Q: What is the target, and where does the binder sit?

A: It is the pilus assembly protein PilZ from Desulfuromonas sp. The site spans several strands and the neighboring loops and helices. All structures and outcomes here are computed predictions about the interface, not measurements.

Q: The target sequence is: MGPGAVLARRRHRGETNKAAGGKGMNEKRHESRFKERVQVRYGEQRPVKIGFTDDLSPKGFFIKTATIFAPKTELKIDLCLPGGETVSLEGTVRWAKRTSPDRIRLGQKGGMGIHVSRFVSGEEEYLRHCAEIQAKRMG

The starting two-helix minibinder is: HESYSQYLEDIIFEFILRILQILYDEVEEAAEHGEISEGTARFLYRIIFYIYEYLYDEIEEEDD

Each step modifies the best design so far, the parent. What do the binder replacements Leu20→Lys and Asp25→Gly do?

A: On the first helix, Leu20 grazes target Ile50, and Asp25 grazes target Val48. Predicted affinity decreases sharply, and no reliable pose emerges. Charge beside a hydrophobic patch, or a helix-loosening glycine, could be responsible.

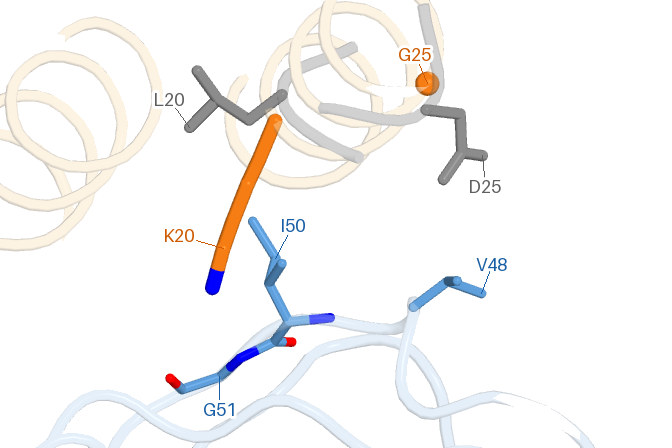
Leu20→Lys and Asp25→Gly overlaid on the parent's pose near target Val48 and Ile50, with old side chains gray, new ones orange and target residues blue. The close-ups each come from a single predicted structure, whose polar contacts are dashed; only those that persist from model to model count as bonds in the text.

Q: What about Gln6→Met, Tyr24→Ser and Ile59→Phe?

A: Gln6 touches target Asp102, Tyr24 lies against target Arg41, Val48 and Ile50, and Ile59 meets target Pro101 and Ile104. This variant is a poorer predicted binder, with uncertain placement. Losing the broad tyrosine ring is one plausible cause.

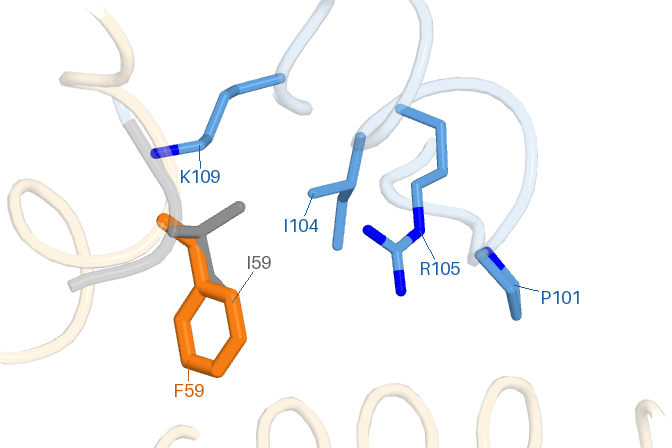
Ile59→Phe near target Pro101 and Ile104.

Q: And Asp25→Glu with Asp63→Val?

A: The aspartates only brush target Val48 and Arg105, respectively. The pair comes out far ahead in the prediction and is carried forward. Glu25 rests on target Val48 and forms a salt bridge with target Lys49, while Val63 packs against target Arg105. Longer reach and added packing may outweigh the lost bridge between binder Asp57 and target Lys35.

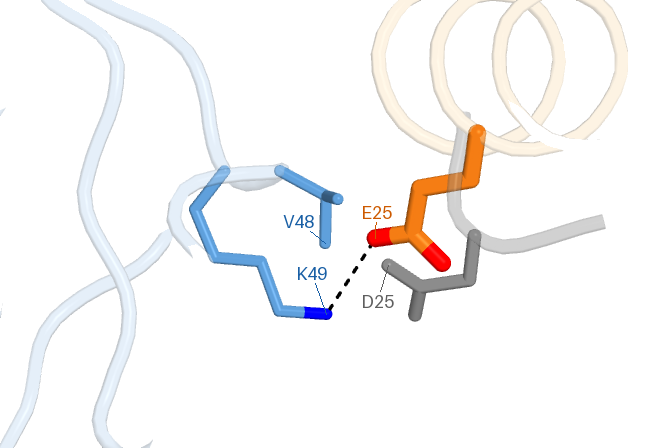
Asp25→Glu beside target Val48 and Lys49.

Q: How do Gln6→Ala, Asp10→Asn and Glu53→Leu fare?

A: Gln6 and Asp10 lie near target Asp102, with Asp10 touching target Ser100 and Pro101. Glu53 contacts target Phe52 and pairs with target Arg37. Predicted affinity decreases greatly. The pose shifts, Ala6 and Asn10 reach target Arg105 and Ile104, and Leu53 keeps its packing without the salt bridge. Binder Tyr24 slips off target Val48, so the shift itself may be costly.

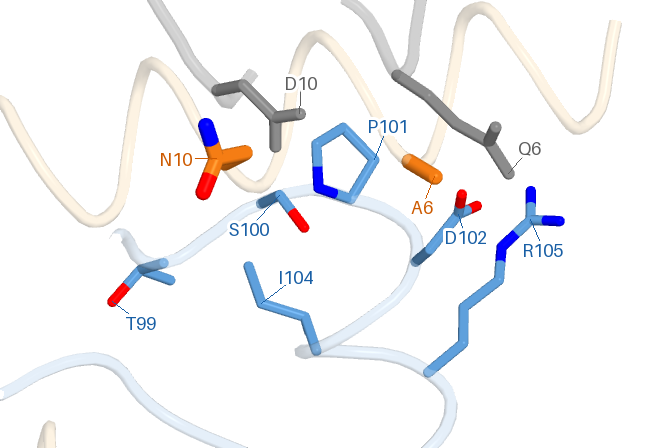
Asp10→Asn and Gln6→Ala near target Pro101, Asp102 and Arg105.

Q: What does Tyr52→Leu do alone?

A: On the second helix, Tyr52 contacts target Ile50, Phe52 and Thr65, hydrogen-bonding to that threonine and the target's Ala66 backbone. Predicted affinity is about unchanged, and the parent stays. Leu52 covers target Ile50, Gly51 and Phe52, suggesting that hydrophobic packing can suffice here.

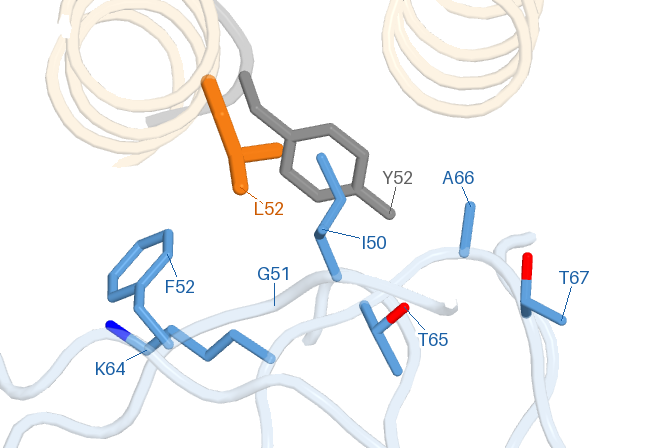
Tyr52→Leu among target Ile50, Phe52 and Thr65.

Q: And Gln21→Tyr?

A: Gln21 hydrogen-bonds to the backbone of target Val48 and Ile50 and leans on target Lys49. The variant is a much poorer predicted binder, without a dependable pose. A bulky ring probably cannot reproduce the amide's bonds.

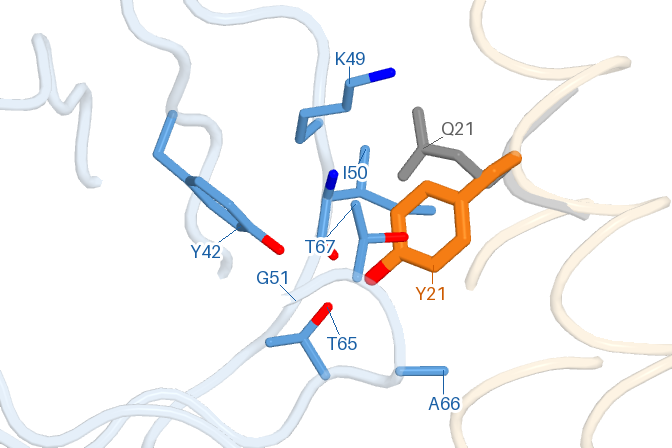
Gln21→Tyr overlaid on the parent's pose near target Lys49 and Ile50.

Q: What about Gln21→Glu?

A: The same backbone bonds are involved. This too falls far behind in the prediction, with no clear placement. Glutamate has glutamine's shape but lacks its hydrogen-bond donor, which the target backbone probably needs.

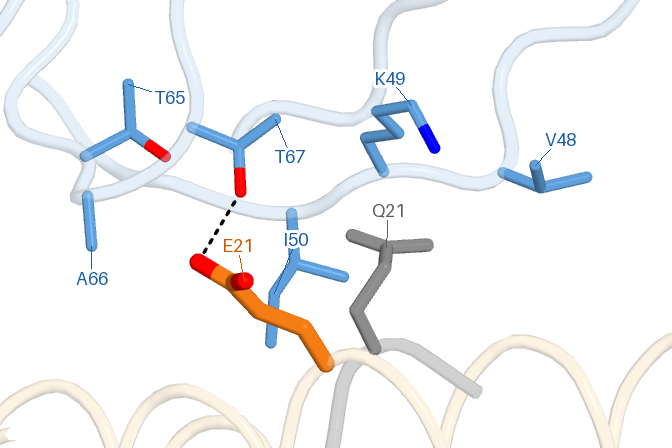
Gln21→Glu near target Val48, Lys49 and Ile50.

Q: What happens with Asp64→Gln?

A: Asp64, at the binder's tail, has no lasting target contact. The replacement is expected to enhance affinity and joins the parent. Gln64 hydrogen-bonds to target Arg29, which may help secure the tail.

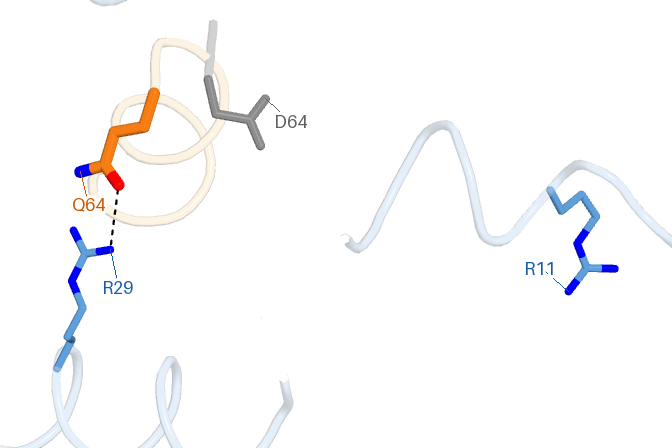
Asp64→Gln with target Arg11 and Arg29.

Q: And Gln21→Arg, Asp57→Tyr and Glu58→Met?

A: Gln21 holds the target backbone, Asp57 forms salt bridges with target Arg33 and Arg37, and Glu58 has no steady partner. Predicted affinity decreases steeply, leaving the pose unresolved. Losing Gln21 could be enough, though the missing bridges may contribute.

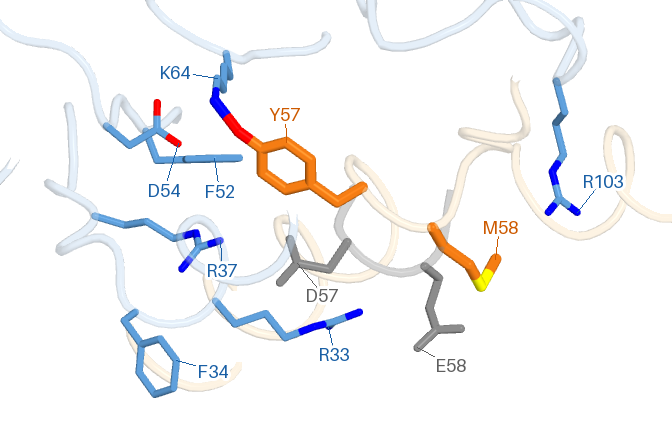
Asp57→Tyr and Glu58→Met near target Arg33 and Arg37.

Q: What follows from Glu25→Gln, Glu32→Tyr and Phe49→Gly?

A: The glutamates pair with target Lys49 and Arg46, respectively, and binder Phe49 rests on target Gln39 and Ile50. This step comes out far behind in the prediction. In a shifted pose, Gln25 loses steady contact, while Tyr32 and Gly49 only skim the target. Lost charge pairing and lost packing may both matter.

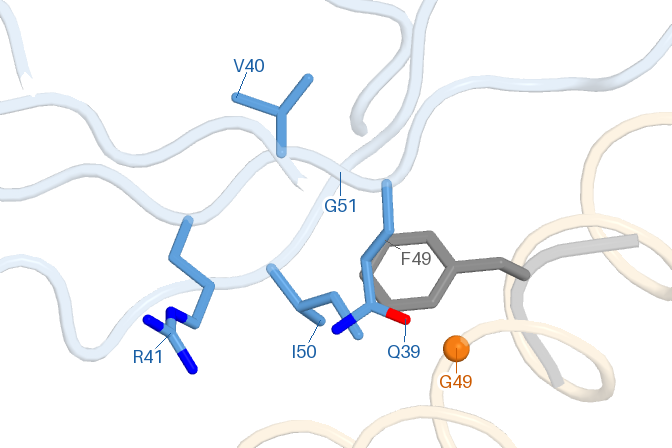
Phe49→Gly near target Gln39 and Ile50.

Q: How about Glu14→Asp, Leu17→Met and Glu53→Asp?

A: Glu14 pairs with target Arg98, Leu17 touches target Ala66, and Glu53 meets target Arg37 and Phe52. Together they are expected to reduce affinity greatly. Asp14 loses its bridge, perhaps through shorter reach. Yet Met17 keeps its contact, and Asp53 adds target Phe34 and a bridge to target Arg37, so the contacts hardly explain so large a drop.

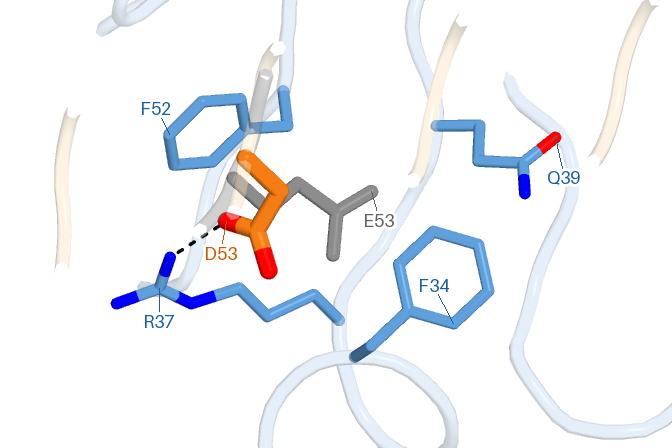
Glu53→Asp among target Phe34, Arg37 and Phe52.

Q: And Phe13→Val, Gln21→Phe and Asp57→Glu?

A: Phe13 covers target Thr99, Ser100, Pro101 and Ile104, while Gln21 and Asp57 make the bonds described earlier. The result is a far poorer predicted binder with no settled pose. That fits the other Gln21 replacements, although shrinking Phe13 may also matter.

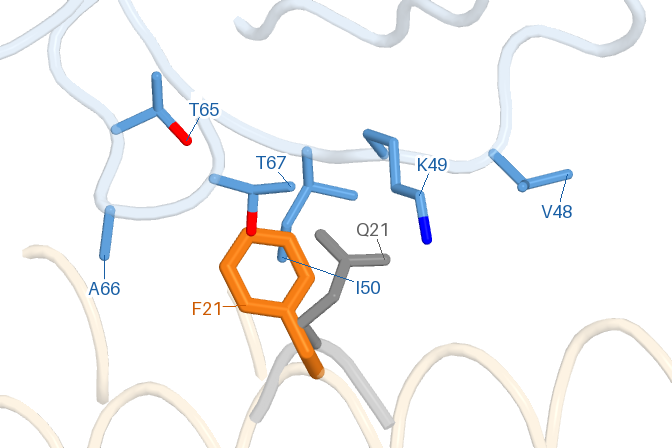
Gln21→Phe overlaid on the parent's pose near target Val48 and Ile50.

Q: What do Asp10→His, Glu53→Gly and Tyr56→Trp do?

A: Asp10 touches target Ser100 and Pro101, near the like charge of target Asp102. Glu53 meets target Arg37 and Phe52. Tyr56 contacts target Phe52, Lys64, Thr99 and Ile104 and bonds to the target's Thr65 backbone. Predicted affinity increases, making this the parent.

The pose shifts: His10 meets target Ile104, the Gly53 backbone bonds to target Arg37, and Trp56 lies against target Phe52, Lys64, Thr65 and Gly110. The larger ring or relief of charge repulsion may help, but their effects are not separated.

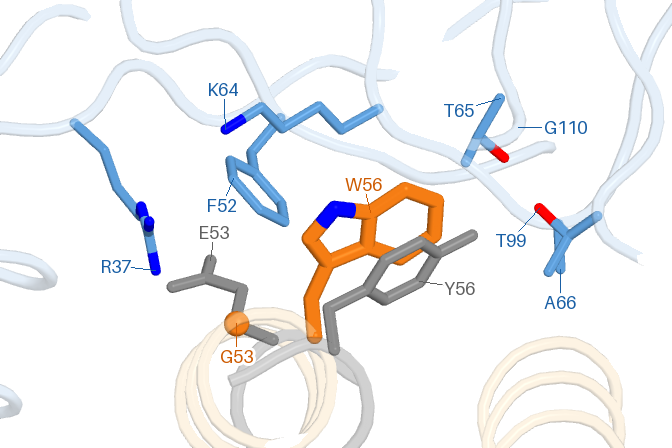
Tyr56→Trp and Glu53→Gly near target Arg37, Phe52 and Lys64.

Q: What about His1→Pro, Gln6→Met and Ile59→Phe?

A: In this parent, His1 and Gln6 lack steady target contacts, and Ile59 touches target Ile104. The variant comes out ahead in the prediction and is kept. Pro1 stays free, Met6 meets target Pro101, and Phe59 spans target Thr99 and Ile104, plausibly extending hydrophobic coverage. Those latter replacements fell behind alongside Tyr24→Ser, which implicates that serine or the different parent.

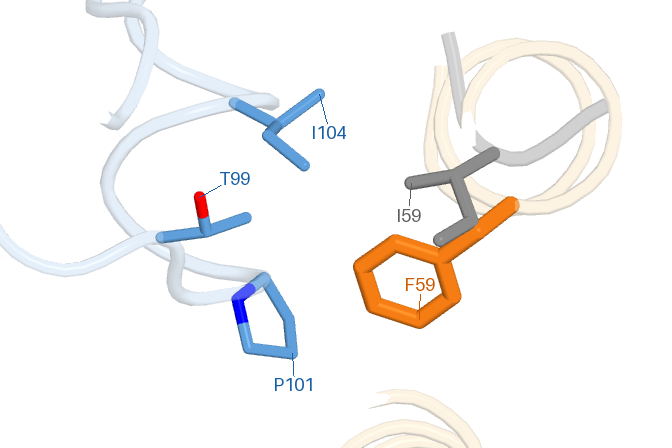
Ile59→Phe beside target Thr99, Pro101 and Ile104.

Q: And His10→Thr, Glu28→Ile and Trp56→Glu?

A: His10 now touches target Pro101 and bonds to the target's Thr99 backbone. Glu28 grazes target Arg46 and Val48, and Trp56 covers the patch around target Phe52. Predicted affinity decreases sharply. Thr10 packs without the hydrogen bond, Ile28 meets target Val48, and Glu56 scarcely reaches target Lys64 and Thr65. Losing the aromatic surface is a likely contributor.

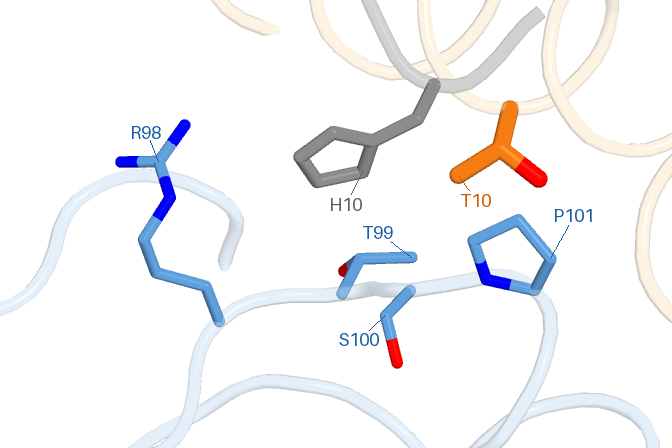
His10→Thr near target Thr99, Ser100 and Pro101.

Q: How do Leu17→Asn, Tyr45→Phe and Tyr52→Leu fare?

A: Leu17 touches target Ala66, Tyr45 has no steady partner, and Tyr52 retains its packing and its bonds to target Thr65 and Ala66. This is a poorer predicted binder, so the parent stays. Asn17 still meets target Ala66, Phe45 remains free, and Leu52 packs as it did before. Tyr52→Leu was neutral earlier, so polarity at binder position 17 may be the cost, or the tyrosine may matter more in this parent.

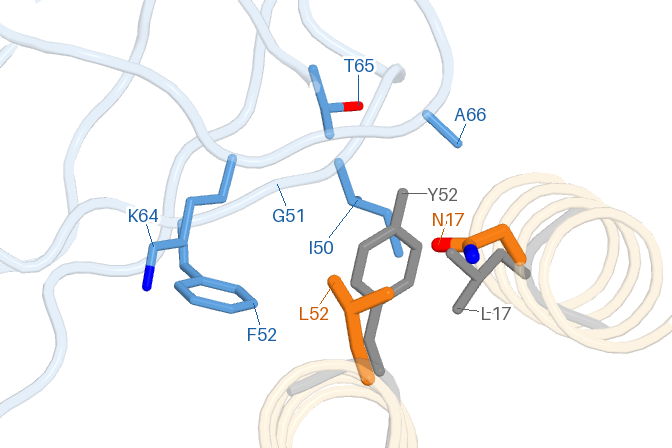
Tyr52→Leu and Leu17→Asn near target Ile50, Phe52 and Ala66.

Q: Which design is best overall?

A: It carries His1→Pro, Gln6→Met, Asp10→His, Asp25→Glu, Glu53→Gly, Tyr56→Trp, Ile59→Phe, Asp63→Val and Asp64→Gln. It is a far better predicted binder than the start, with a confidently modelled interface.

Its sequence is: PESYSMYLEHIIFEFILRILQILYEEVEEAAEHGEISEGTARFLYRIIFYIYGYLWDEFEEEVQ

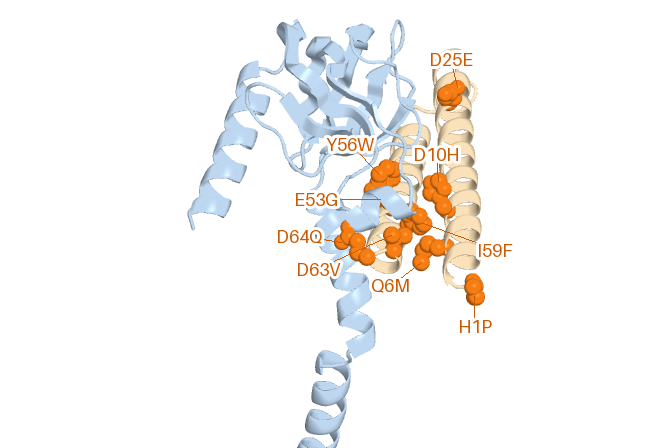
The final complex, with the target pale blue, the binder pale orange and side chains differing from the start as orange spheres.

Q: What does this target want from a binder?

A: The predictions most clearly favor glutamine at binder position 21, bonding to the backbone of target Val48 and Ile50. Mostly through combined replacements, they also favor large aromatic side chains: Tyr24 and Phe49 around target Ile50, Trp56 against target Phe52 and Lys64, and Phe59, joined by nonpolar Met6 and Val63, around target Pro101 and Ile104. Binder position 52 accepts tyrosine or leucine in at least one background.

Around that packing, they favor acids facing positive charges: Glu25 for target Lys49, Glu32 for target Arg46, and Asp57 for target Arg33 and Arg37. They disfavor replacing Gln21, as well as combinations that remove those salt bridges or trade the aromatics at binder positions 24, 49 and 56 for small or charged residues.